# Substitutions in a minibinder against a bacterial RidA family protein

The target is a bacterial RidA family protein.

Target sequence: MAIEKQVVRYGPMEQFIPEGVRSGDLLTLSGQVSLDASGAVVGEDDIAAQVVQAYKNVKEVLSHFDATMDNIVDEMWLVTDISNVMASMGTVWPLRAEAYGVANPDVSQTLVQVGGLAMPGLMIEVKCIARV

Starting binder sequence: HVDFEEELARARRFARDFYEYNREQIRENMDGEEAEEALEEAEEEYEKALEAYEKLVERLEREERQQ

All structures and binding effects described here are computed, not measured.

## Around the target's Asn104 and Ala87

The first mutant, E7L, is predicted to be very harmful compared with the starting design. Glu7, on binder helix 1, hydrogen-bonds to the target's loop residue Asn104, including through a backbone group. With leucine, the binder cannot be placed reliably on the target. Leucine's side chain cannot hydrogen-bond, which suggests that this polar link helps position the helix.

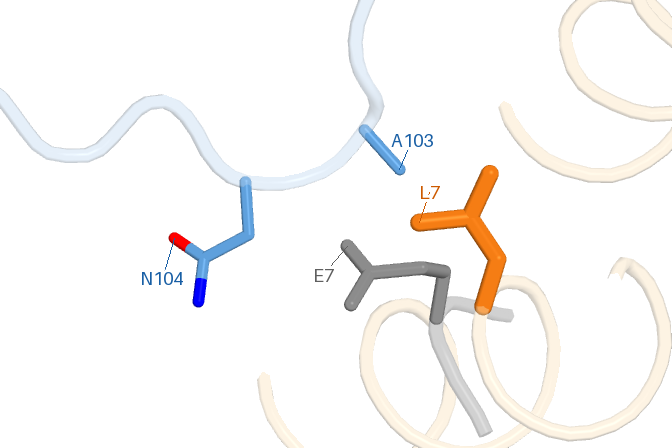
E7L near the target's Ala103 and Asn104, with the old side chain in gray, the new one in orange and target residues in blue. Throughout, dashed lines are the polar contacts of just the one model drawn; the text follows the consensus of the predictions, so the two can differ.

E41F is predicted to be helpful and becomes the best design so far. Glu41, on binder helix 2, has no lasting contact with the target, whereas phenylalanine rests against the target's Ala87. The ring probably helps by covering a small nonpolar patch that offers little to a charged side chain.

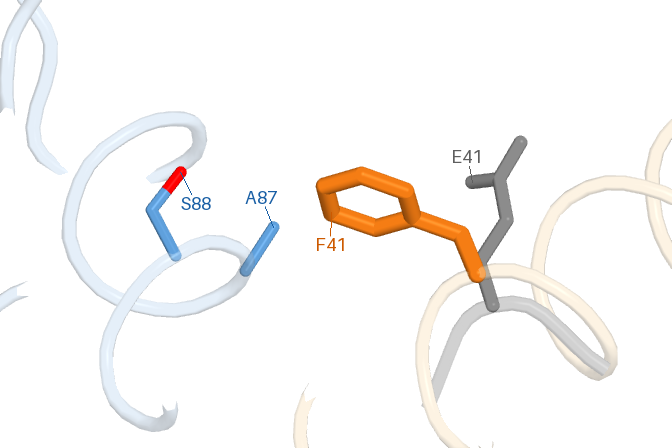
E41F beside the target's Ala87 and Ser88.

## The target helix from Met86 to Glu98

Combining R10Q + K48L + A49L is predicted to do great harm. Before the change, binder Arg10 lies against the target's Asn104, Lys48 hydrogen-bonds to its Thr91, and Ala49 sits on its Gly90. The mutant has no dependable binding pose. A lost hydrogen bond and crowding at Gly90 are both plausible causes, but the substitutions cannot be separated.

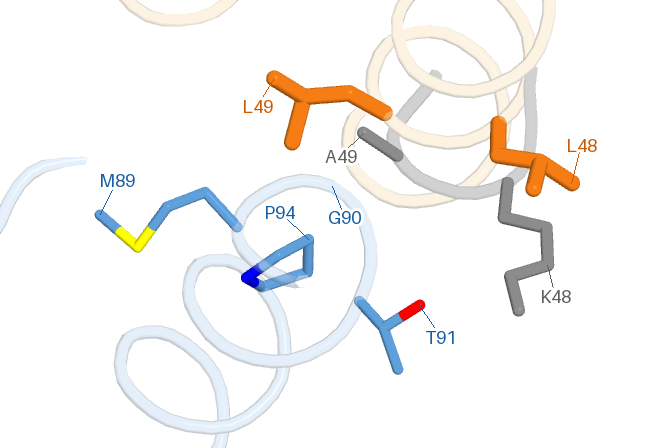
A49L and K48L opposite the target's Met89, Gly90, Thr91 and Pro94.

F14M + E45G is also predicted to be very harmful. Methionine keeps the contact that binder Phe14 makes with the target's Trp93. Glu45, however, lies against the target's Ser88 and hydrogen-bonds to Thr91, backbone included, while glycine only grazes Gly90. Binder Lys48 loses its bond to Thr91 too. The loss of this polar cluster is the likelier cause, and new packing by binder Phe18 and Tyr21 does not offset it.

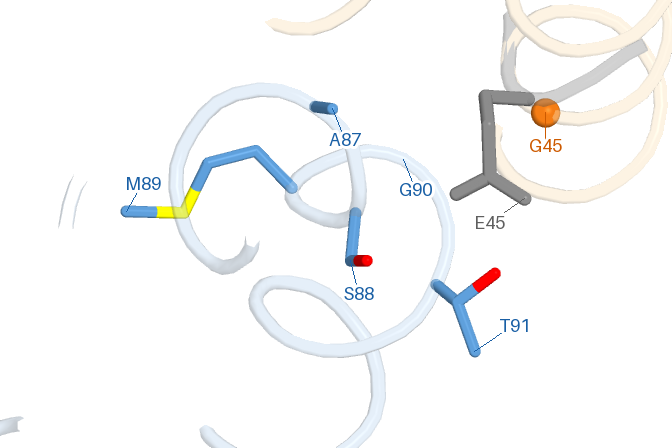
E45G beside the target's Ala87 through Thr91.

For E7M + E45S, the prediction is again severe harm. Methionine cannot replace the side-chain hydrogen bonding of binder Glu7 to the target's Asn104, and serine is probably too short to reach Thr91 as Glu45 does. No reliable pose remains.

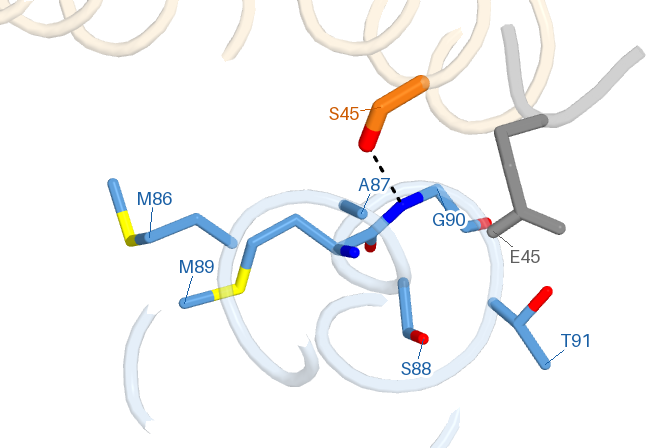
E45S beside the target's Met86 through Thr91.

F18M + L56I is predicted to be harmless but brings no gain, so it is not kept. Like binder Phe18, methionine touches the target's Met86 and Met89. Isoleucine keeps Leu56's contacts with the target's Ala97 and Glu98 and adds Val102 and Ala103. Binder Tyr21 and Tyr53 also gain packing, but Leu60 leaves the target's Gly101 and Val102, so the changes may cancel.

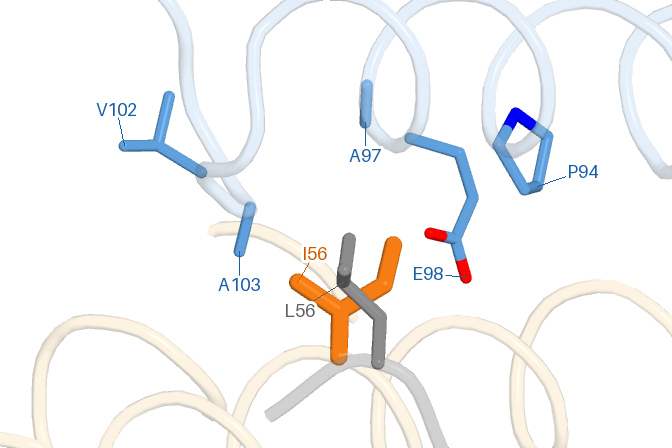
L56I among the target's Pro94, Ala97, Glu98, Val102 and Ala103.

On its own, A49F is predicted to be strongly harmful. Binder Ala49 touches only the target's Gly90, while phenylalanine also reaches Met89 and Trp93, and binder Tyr21 and Tyr53 gain contacts. The added contacts do not explain the result. Glycine lets a neighboring helix approach closely, and a bulky ring may disturb that fit.

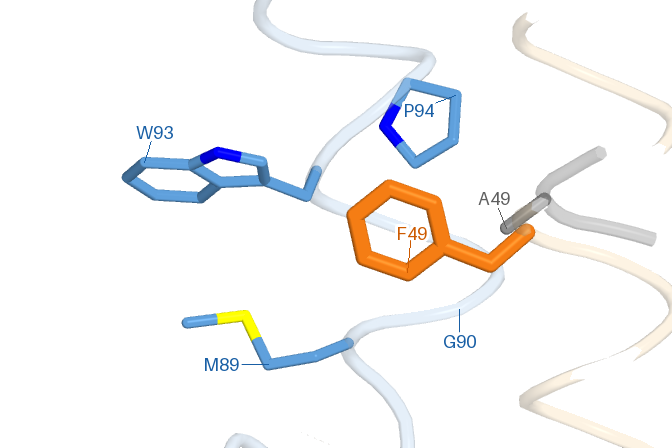
A49F facing the target's Met89, Gly90, Trp93 and Pro94.

A large harmful effect is predicted for F18R + K48L + A52E. Charges replace binder Phe18, on the target's Met86 and Met89, and Ala52, on its Pro94, while leucine removes Lys48's means of bonding to Thr91. The binder finds no convincing pose. Burying charge against nonpolar side chains is usually costly, although any of these substitutions could be responsible.

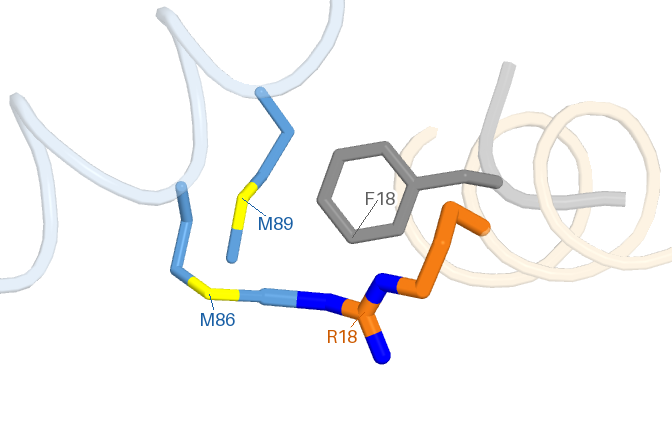
F18R beside the target's Met86 and Met89.

F18I + A49G is predicted to be helpful, and both substitutions join E41F in the best design so far. Isoleucine keeps Phe18's contact with the target's Met89 but gives up Met86, which binder Tyr21 now touches. Where Ala49 rested on the target's Gly90, glycine forms a backbone-to-backbone hydrogen bond with it. A closer approach would fit the harm seen with larger residues here, but neither substitution is tested alone.

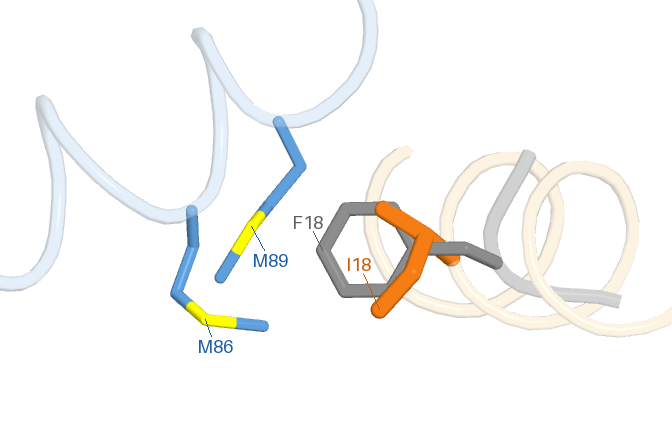
F18I next to the target's Met86 and Met89.

## Trp93 and the target loop from Gly101 to Asn104

The mutant F14I + V57M is predicted to be harmful. Binder Phe14 packs against the target's Trp93, whereas isoleucine only brushes Trp93 and Asn104. Methionine turns Val57's faint contact with the target's Ala103 into firmer packing. Losing the broad ring against tryptophan may cost more than this edge contact returns.

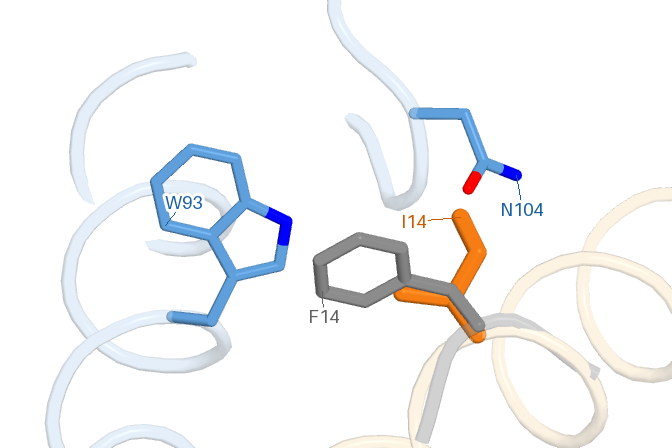
F14I near the target's Trp93 and Asn104.

A15L + Y53F + L60F is predicted to be helpful, and all three are carried into the best design so far. Binder Tyr53 touches only the target's Pro94, while phenylalanine spreads across Trp93, Pro94, Ala97 and Ala103. Dropping the hydroxyl plausibly lets the ring settle into this nonpolar patch, though the credit cannot be assigned. Phe60 covers the target's Gly101 and Val102 as leucine did, and Leu15 skims Met89 and Gly90, where alanine had no steady contact.

Nearby, binder Leu56 shifts from the target's Ala97 to Pro94, and Arg59 adds packing on Glu98. The backbone hydrogen bond of binder Gly49 disappears, so it does not seem essential.

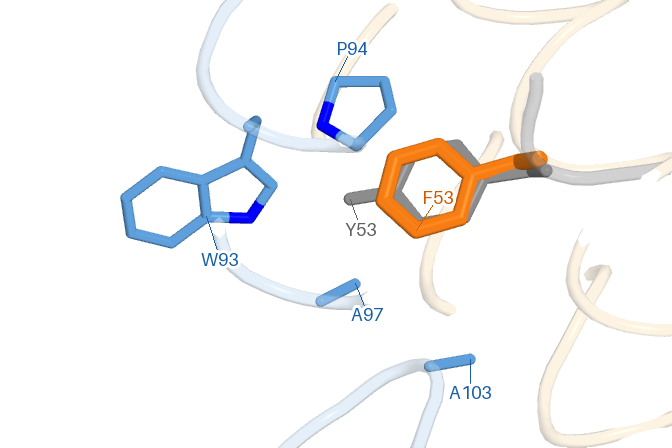
Y53F among the target's Trp93, Pro94, Ala97 and Ala103.

With E7K + F14N, the predicted effect is very harmful. Lysine replaces binder Glu7's hydrogen-bond acceptors with a donor next to the target's Asn104, and asparagine puts a small polar group where Phe14 covered Trp93. Either could explain why the complex can no longer be modelled with confidence.

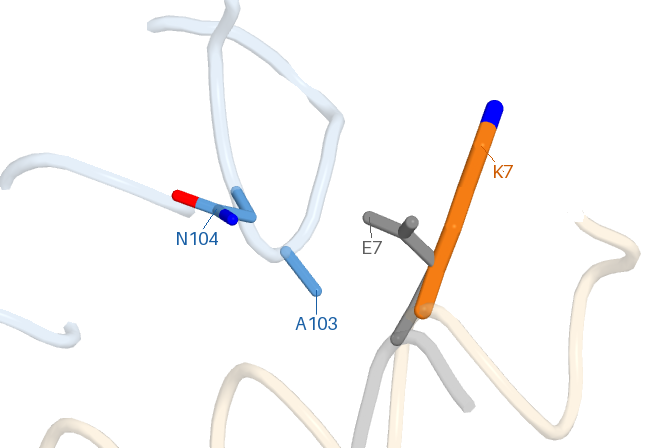
E7K near the target's Ala103 and Asn104.

## Along binder helix 2

E45I + F53L + F60I is predicted to be highly harmful. Isoleucine cannot make binder Glu45's hydrogen bonds to the target's Thr91. Smaller side chains also replace the rings of Phe53, on the patch around the target's Pro94, and Phe60, on its Gly101 and Val102. The pose becomes uncertain, perhaps because the helix loses support all along its length.

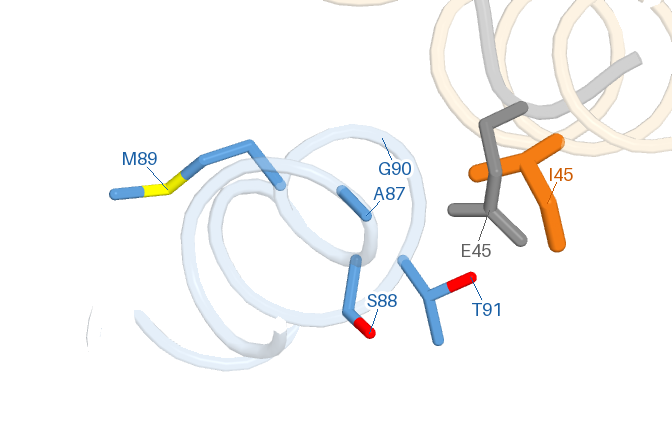
E45I beside the target's Ala87 through Thr91.

Serious harm is predicted for K48L + F53W as well. Tryptophan touches the same target residues as binder Phe53, and binder Leu56 and Phe60 gain contacts. Leu48, though, loses lysine's hydrogen bond to the target's Thr91 and hardly reaches Gly90. Every mutant containing K48L fares badly, which points to that bond, but an oversized ring at position 53 could contribute.

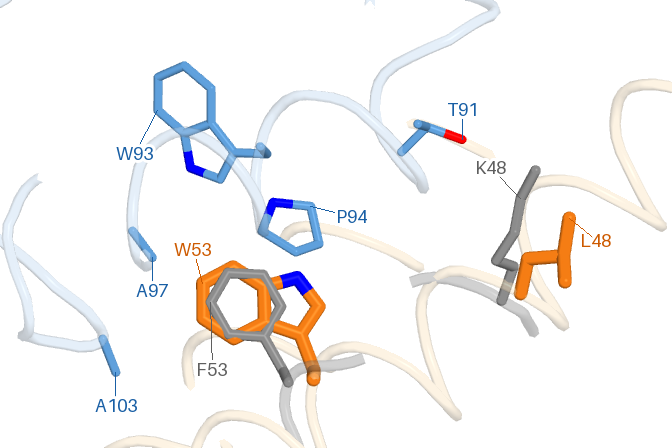
F53W and K48L with the target's Thr91, Trp93, Pro94, Ala97 and Ala103.

The more conservative E45Q + L56V + F60Y is predicted to be harmful. Glutamine preserves binder Glu45's hydrogen bonds to the target's Thr91, adds one to the Gly90 backbone and touches Ser88. Valine keeps Leu56's contact with the target's Glu98 but loses Pro94, and tyrosine keeps Phe60's contact with Val102 but loses Gly101. Thinner packing may be the cause, although the lost charge at position 45 could also matter.

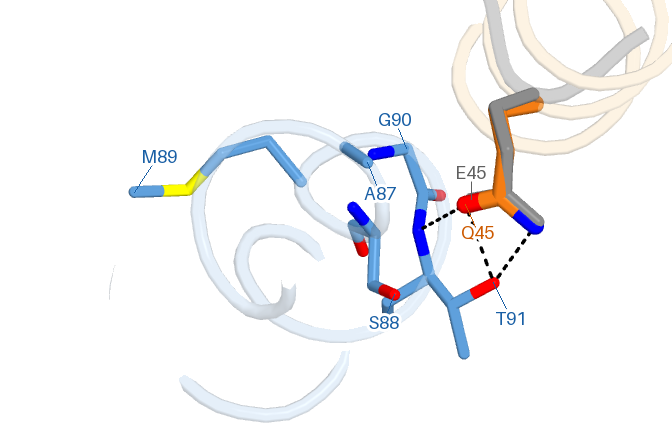
Close-up of E45Q and the target's Ala87 through Thr91.

## The rim and outer surface of the binder

R12K + E47Q is predicted to be harmless, with no real change, and is not adopted. Neither binder position has a steady target contact before or after, so these similar polar side chains presumably just face solvent.

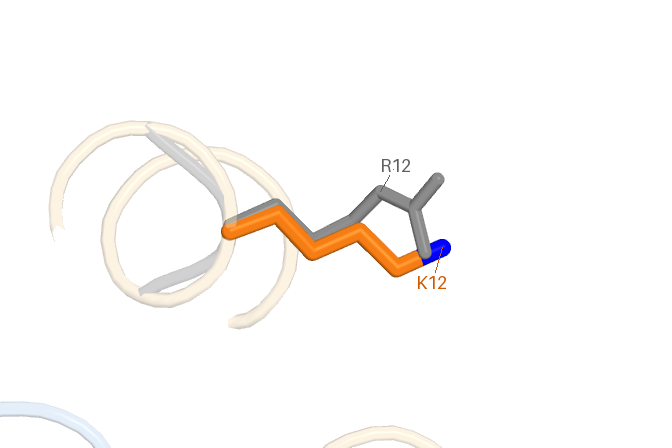
R12K, with no target residue close enough to be drawn.

A11S + E44S + E51D is likewise predicted to be neutral and leaves the best design so far in place. Serine converts binder Ala11's light contact with the target's Asn104 into a hydrogen bond, while positions 44 and 51 stay clear of the target. The new bond may merely replace one with water.

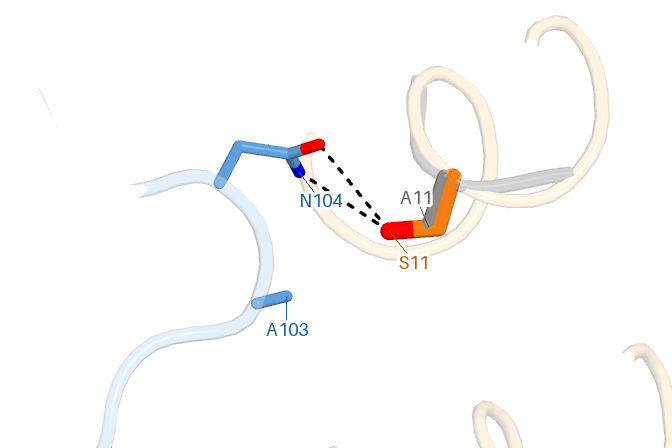
A11S near the target's Ala103 and Asn104.

## What this target wants from a binder

The best design overall carries A15L + F18I + E41F + A49G + Y53F + L60F. It is predicted to bind far better than the starting design, with a confidently modelled interface.

Final binder sequence: HVDFEEELARARRFLRDIYEYNREQIRENMDGEEAEEALEFAEEEYEKGLEAFEKLVERFEREERQQ

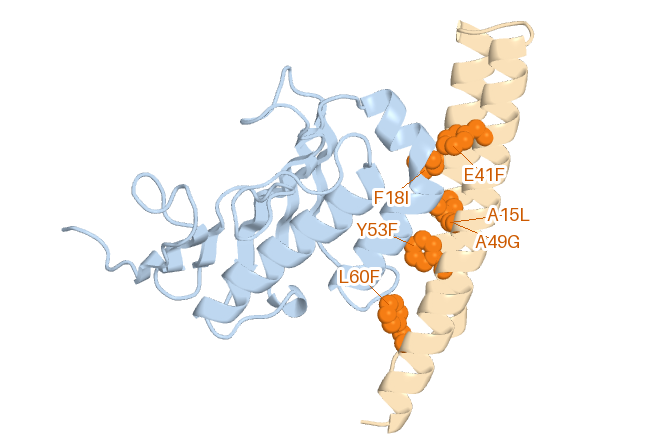
The final complex, with the target in pale blue, the binder in pale orange and side chains that differ from the start as orange spheres.

The predictions favor keeping two polar anchors: binder Glu7 at the target's Asn104, and binder Glu45 with Lys48 at its Thr91. Every mutant altering these positions fares worse, although only Glu7 is tested alone. The final model also has binder Arg10 against the target's Asn104, Asn22 hydrogen-bonded to the backbone of its Met86, and Arg59 in a salt bridge with its Glu98.

Around these anchors, the predictions favor well-fitted nonpolar side chains. Binder Phe14 covers the target's Trp93, Phe41 its Ala87, Phe53 the patch formed by Trp93, Pro94, Ala97 and Ala103, and Phe60 the loop at Gly101 and Val102. Binder Ile18 and Tyr21 meet the target's Met89 and Met86, while Ala52 and Leu56 sit on its Pro94. Among the added rings, only Phe41 has an individually demonstrated predicted benefit.

Opposite the target's Gly90, the predictions favor glycine or alanine at binder position 49. They argue against bulk there, against nonpolar replacements at the anchors and, less certainly, against charge at binder positions 18 and 52 or a smaller side chain at 14.